Recognition of a bacterial MORN repeat protein by a minibinder

The target is a MORN repeat variant from bacteria, possibly one domain of a larger protein. Its binding site is a surface of strands rich in aromatic side chains, together with adjoining loops, and it carries several lysines and arginines.

Target sequence: MARRLPEKPSAQTSEPFIQNHKDGSLWATGQTKDGQPTGYWEWFRRDGTRLRSGHFTAGVQTGEWTTYDKTGQVYKVTVMKPKKPAVRSSPGGAGS

Starting minibinder, 92 residues: QEEFDFGAEVAYFKIAEEYYKKFKGRPTFEDFEDLWKELAKLFNIEDEDLEEFYVDVDMFLMKRGFPYDEDLTFEEFKELLEILLEYIKKQQ

The binder engages the site mainly through its third helix and the following loop. Each step mutates the parent, meaning the best design so far, and is compared with it. The structures and binding effects described here, however plausible, are predictions and have not been measured.

The first step is M59E. In the third helix, binder Met59 rests against target Pro37, Trp41 and Phe56. The variant scores far below the parent. No reliable pose emerges for it, so its contacts are unknown, but a carboxylate probably gives up water for little return in so nonpolar a patch.

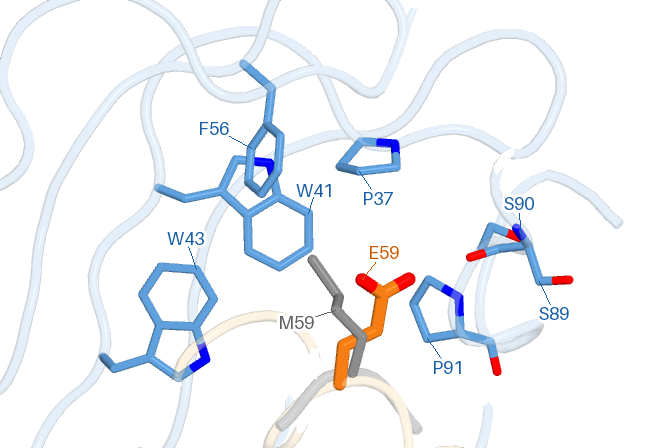
M59E laid onto the parent's pose, with the old side chain gray, the new one orange, and target residues, including Pro37, Trp41, Trp43 and Phe56, blue. Each close-up shows one of several predicted models, with close polar atoms joined by dashes; only those that persist from model to model count as bonds in the text.

Y54L replaces a tyrosine of the same helix that lies against target Arg52. This mutation ranks worse, and again the binder cannot be placed with confidence. The ring may offer the arginine, or the binder's own fold, a flat surface that leucine lacks.

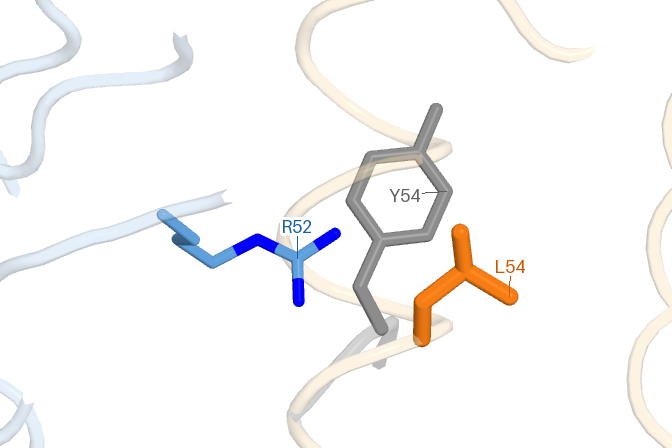
Y54L beside target Arg52.

E48Q+P67D alters both helix and loop. Binder Glu48 meets target Lys81 through packing, a salt bridge and a hydrogen bond to its backbone, while binder Pro67 touches target Trp27. The pair is expected to enhance affinity and becomes the parent.

In a shifted pose, Gln48 keeps the backbone hydrogen bond and leans on target Met80, and Asp67 hydrogen-bonds to target His21 and contacts Arg46. Binder Tyr68 also reaches target Leu51, and binder Asp69 forms a salt bridge with Arg46. A more acidic loop plausibly suits this basic region, although neither mutation can be credited separately.

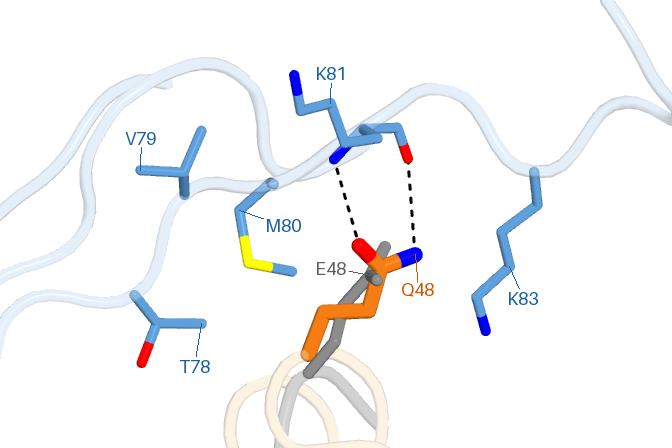
E48Q near target Met80, Lys81 and Lys83.

E52L removes a third-helix glutamate that touches target Met80 and pairs with Lys83. The calculation disfavors the change. The leucine contacts target Gln61 instead, apparently a poor exchange for the ion pair and the methionine contact.

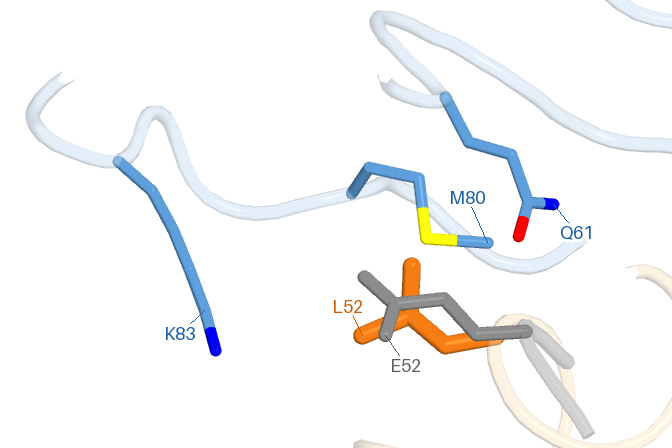
E52L with target Gln61, Met80 and Lys83.

E30L lies in the second helix, where the parent's Glu30 has no persistent contact with the target. The variant scores below the parent. Leu30 finds target Leu51, but binder Asp47 loses its salt bridge to target Lys76, and binder Asp67 its packing against target Arg46. These losses may outweigh the new nonpolar contact.

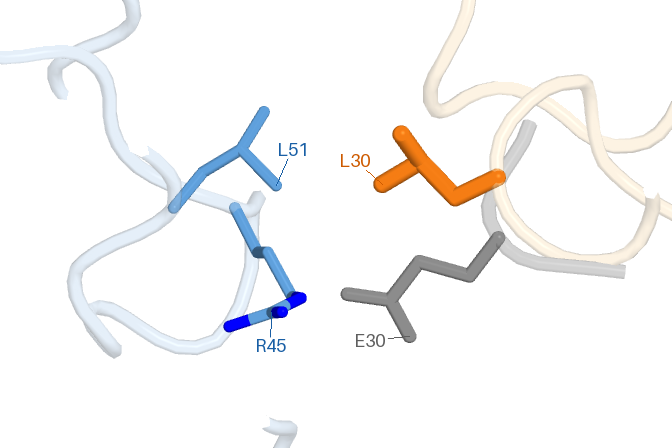
E30L near target Arg45 and Leu51, with the parent laid onto the variant's pose.

D49N+E51D changes two acids of the third helix. Asp49 pairs with target Lys83, while Glu51 pairs with target Arg52 and lies across Trp65, Thr78 and Met80. Together the mutations rank worse. Asn49 has no lasting partner, and Asp51 pairs with target Lys76 and hydrogen-bonds to Thr78, leaving Arg52 and Trp65. Binder Gln48 also loses its hydrogen bond. Aspartate may be too short to stand in for glutamate here, though the charge removed at position 49 could matter too.

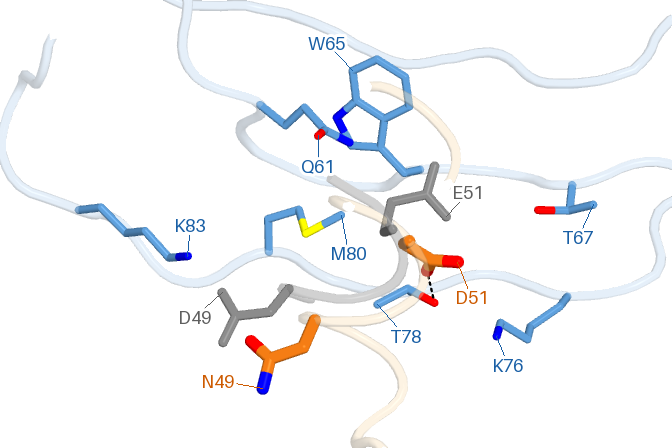
D49N+E51D among target Trp65, Lys76, Thr78, Met80 and Lys83.

F66I exchanges a phenylalanine in the binder's loop that only grazes target Trp27. The variant scores far above the parent and replaces it, carrying E48Q+P67D along. Isoleucine is just as marginal a neighbor of Trp27, so direct contacts do not explain the gain. The smaller, branched side chain may help the loop settle against the rest of the binder.

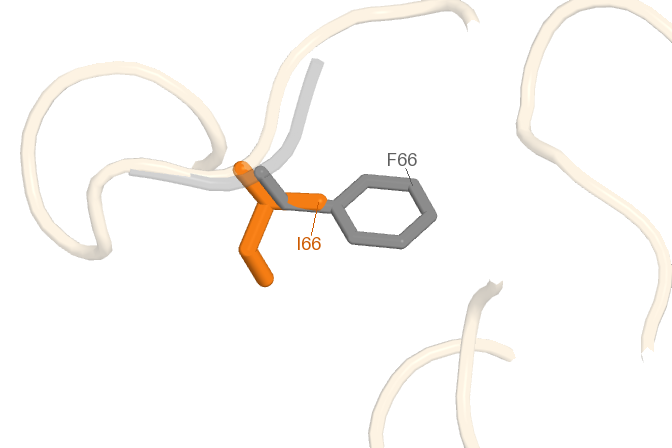
F66I, with no target residue near enough to show.

F43L affects a second-helix phenylalanine with no regular partner on the target. It is expected to reduce affinity. Leucine has no such partner either, and binder Met62 even gains a contact with target Trp43. The cost may lie in the binder's internal packing.

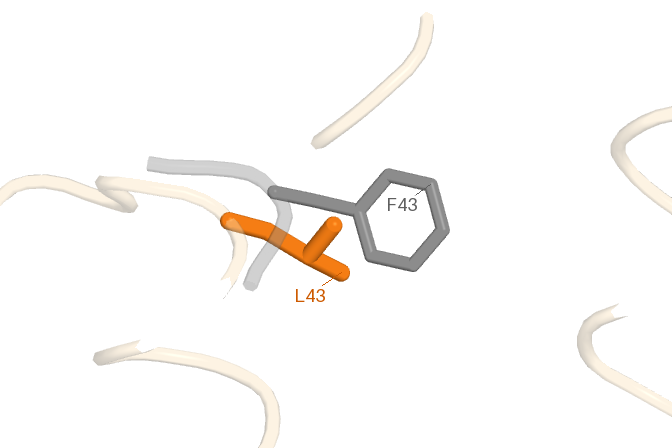
F43L, with no target residue in range.

E30D+E52V shortens two binder glutamates. In the current parent, Glu30 forms a salt bridge with target Lys70, and Glu52 touches target Met80. The combination is disfavored by the calculation. Asp30 hardly reaches Lys70, and Val52 only brushes target Gln61 and Met80, suggesting that length matters at one or both positions.

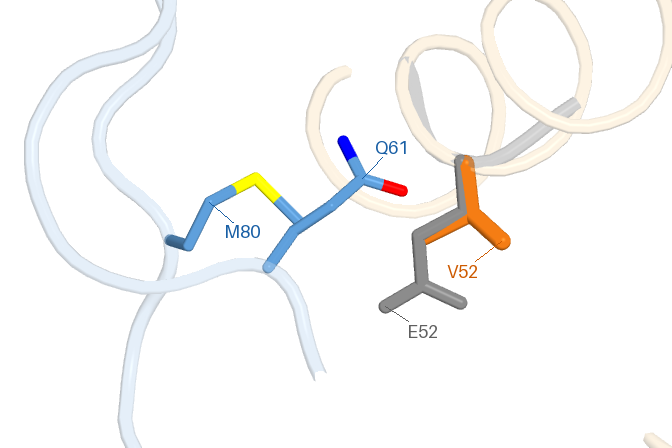
E52V near target Gln61 and Met80.

D56F puts an aromatic ring in place of a third-helix aspartate that makes no sustained target contact. It ranks far worse. The ring also fails to engage the target, so the interface offers no explanation. An exposed hydrophobic group, or the loss of an acid, may unsettle the binder itself.

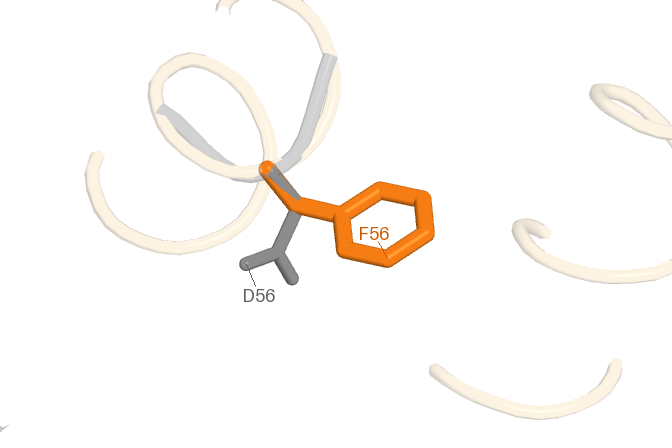
D56F on the binder, with no target residue close enough to draw.

E51Q+D56F combines that replacement of the noncontacting Asp56 with neutralization of binder Glu51, the partner of target Arg52, Trp65, Thr78 and Met80. The result scores below the parent. Gln51 keeps the packing without the salt bridge, the new phenylalanine remains unengaged, and binder Tyr68 loses contact with target His21. The contacts do not show why the penalty is smaller than for D56F alone.

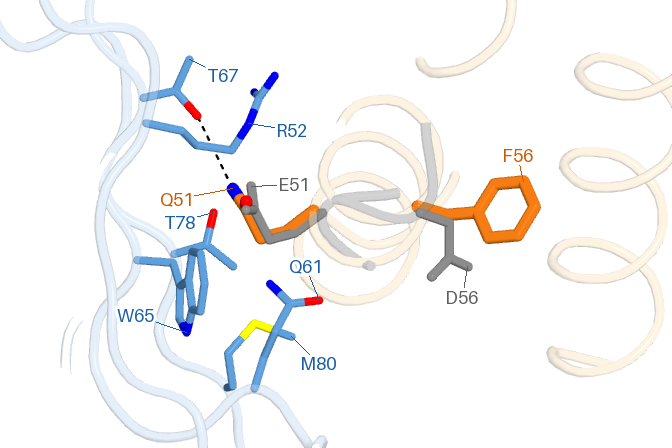
E51Q+D56F with target Arg52, Trp65, Thr78 and Met80.

In Y54L+D56F, the Asp56 mutation accompanies replacement of binder Tyr54, which in this parent only skims target Arg52. A large reduction in affinity is expected. Leu54 likewise skims the arginine, and binder position 56 still has no partner. D56F could account for much of the loss, given its effect alone.

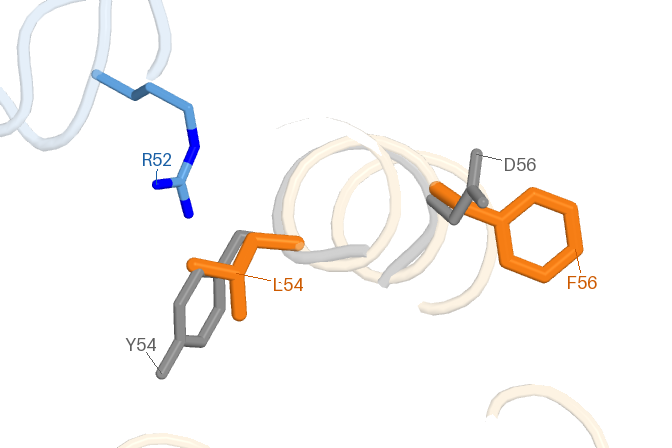
Y54L+D56F with target Arg52.

D56F+L84F pairs the same mutation with one in the fourth helix, and neither original residue holds a target contact. The calculation strongly disfavors the pair. Neither new ring engages the target, although binder Met62 gains target Trp43. Enlarging residue 84 evidently does not offset D56F.

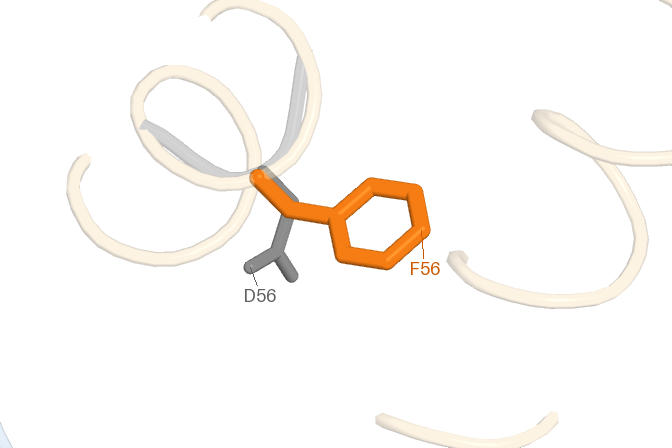
The D56F site in D56F+L84F, with no target residue nearby.

Y54L is next made alone in the current parent, where the tyrosine's contact with target Arg52 is faint. As in the starting design, it ranks worse. Leucine keeps the faint contact, but binder Met59 parts from target Phe56. The tyrosine may therefore act indirectly, helping to seat the helix.

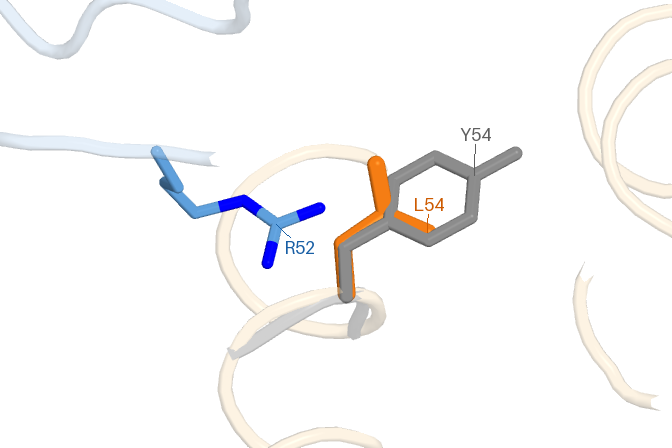
Y54L and the neighboring target Arg52.

E51Q alone removes the charge of the binder glutamate that pairs with target Arg52 and covers Trp65, Thr78 and Met80. This variant scores below the parent. Glutamine preserves the packing and adds a hydrogen bond to target Gln61, but the salt bridge disappears, as does the contact of binder Tyr68 with target His21. Taken with the earlier aspartate variant, this suggests that the position needs both charge and reach.

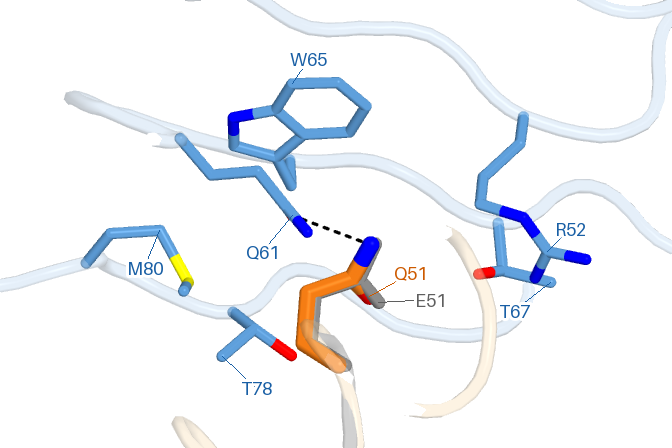
E51Q among target Arg52, Gln61, Trp65, Thr78 and Met80.

K37F+K41E replaces two lysines of the second helix. Lys37 hydrogen-bonds to target Tyr75, whereas Lys41 has no consistent target contact. The step is expected to reduce affinity. Neither new residue engages the target, and binder Tyr68 again loses target His21. The missing hydrogen bond is a plausible cause, but it cannot be separated from the charge reversal.

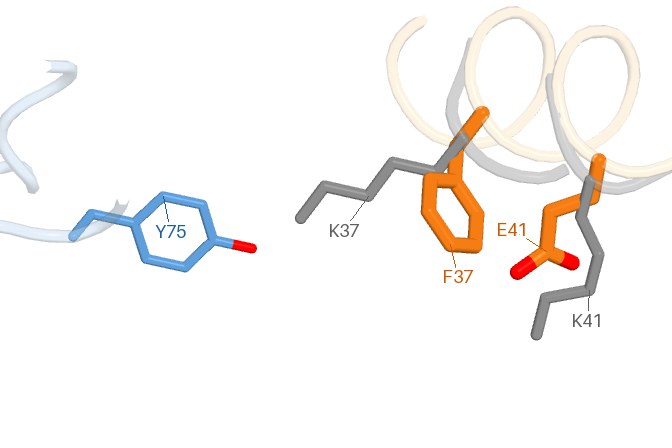
K37F+K41E near target Tyr75.

Y54L+L61A trims two third-helix residues, Tyr54 at the fringe of target Arg52 and Leu61 against target Trp27. The design ranks worse. Both replacements retain those contacts. Binder Met59 gains target Trp43 and binder Glu70 packs against target Lys22, while binder Met62 loses target Phe17. Since Y54L is unfavorable alone, the effect of the alanine remains uncertain.

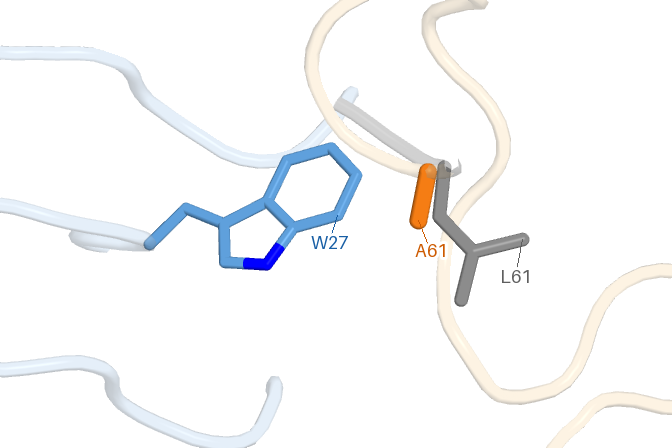
L61A beside target Trp27.

M59F places a ring where the binder's methionine meets target Pro37, Trp41 and Phe56. It scores about level with the parent, which is retained. Phe59 keeps these neighbors and adds target Trp43, while binder Tyr68 loses target His21. Set beside M59E, this suggests that the patch requires nonpolar character but tolerates different shapes.

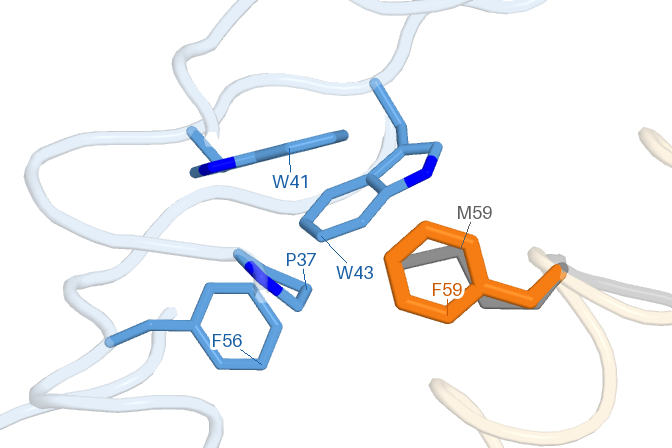
M59F against target Pro37, Trp41, Trp43 and Phe56.

D47P+D69Y replaces two salt-bridging aspartates, Asp47 of the third helix, paired with target Lys76, and Asp69 of the loop, paired with target Arg46. The variant ranks far worse. Neither new residue holds a target contact, and the pose shifts. Binder Phe29 gains target Leu51 and binder Asp67 gains target Lys22, but binder Gln48 leaves target Met80 and Lys81, and binder Met59 leaves target Phe56. The ion pairs may keep the binder in register, and proline may also disturb the helix, so neither mutation can be singled out.

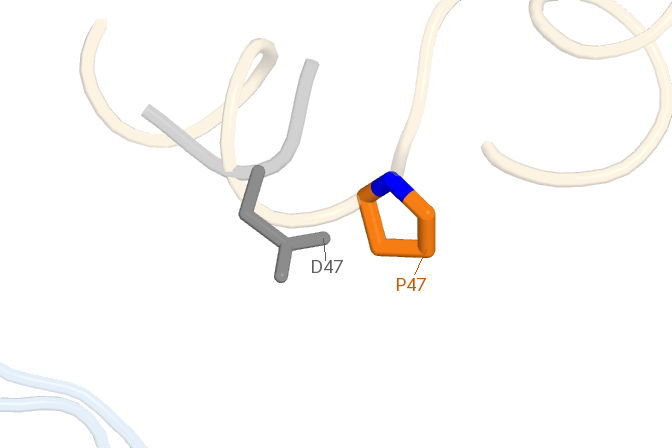
D47P, with the parent laid onto the variant's pose and no target residue close enough to show.

The best design overall carries E48Q+P67D+F66I. It scores far above the starting design, and its interface is predicted with confidence.

Final sequence: QEEFDFGAEVAYFKIAEEYYKKFKGRPTFEDFEDLWKELAKLFNIEDQDLEEFYVDVDMFLMKRGIDYDEDLTFEEFKELLEILLEYIKKQQ

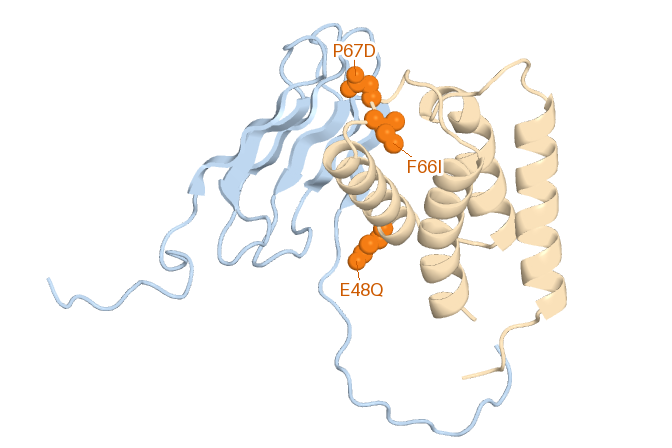
The final complex, with the target pale blue, the binder pale orange and the side chains changed by E48Q+P67D+F66I as orange spheres.

The predictions favor a binder that lays nonpolar helix side chains over the target's aromatic surface. Binder Val55 meets target Trp43, Phe56 and Trp65, binder Met59 covers target Pro37, Trp41 and Phe56, and binder Leu61 and Met62 share target Trp27. Position 59 accepts methionine or phenylalanine but not glutamate. Beside this patch, binder Glu51 and Asp58 pair with target Arg52, and a full-length acid is preferred at 51.

Around this center, the favored design answers the target's positive charges with acids: binder Glu30, Asp47, Asp69 and Glu70 pair with target Lys70, Lys76, Arg46 and Lys22, respectively. Binder Gln48 and Asp67, favored as a pair, add hydrogen bonds, as do Lys37 and Tyr68. Binder positions with little target contact matter too, with isoleucine preferred at 66, the original aromatic residues at 43 and 54, and aspartate at 56. The calculations argue against phenylalanine at binder position 56, and against trading the polar side chains around the interface for hydrophobic ones, even where doing so creates a new contact.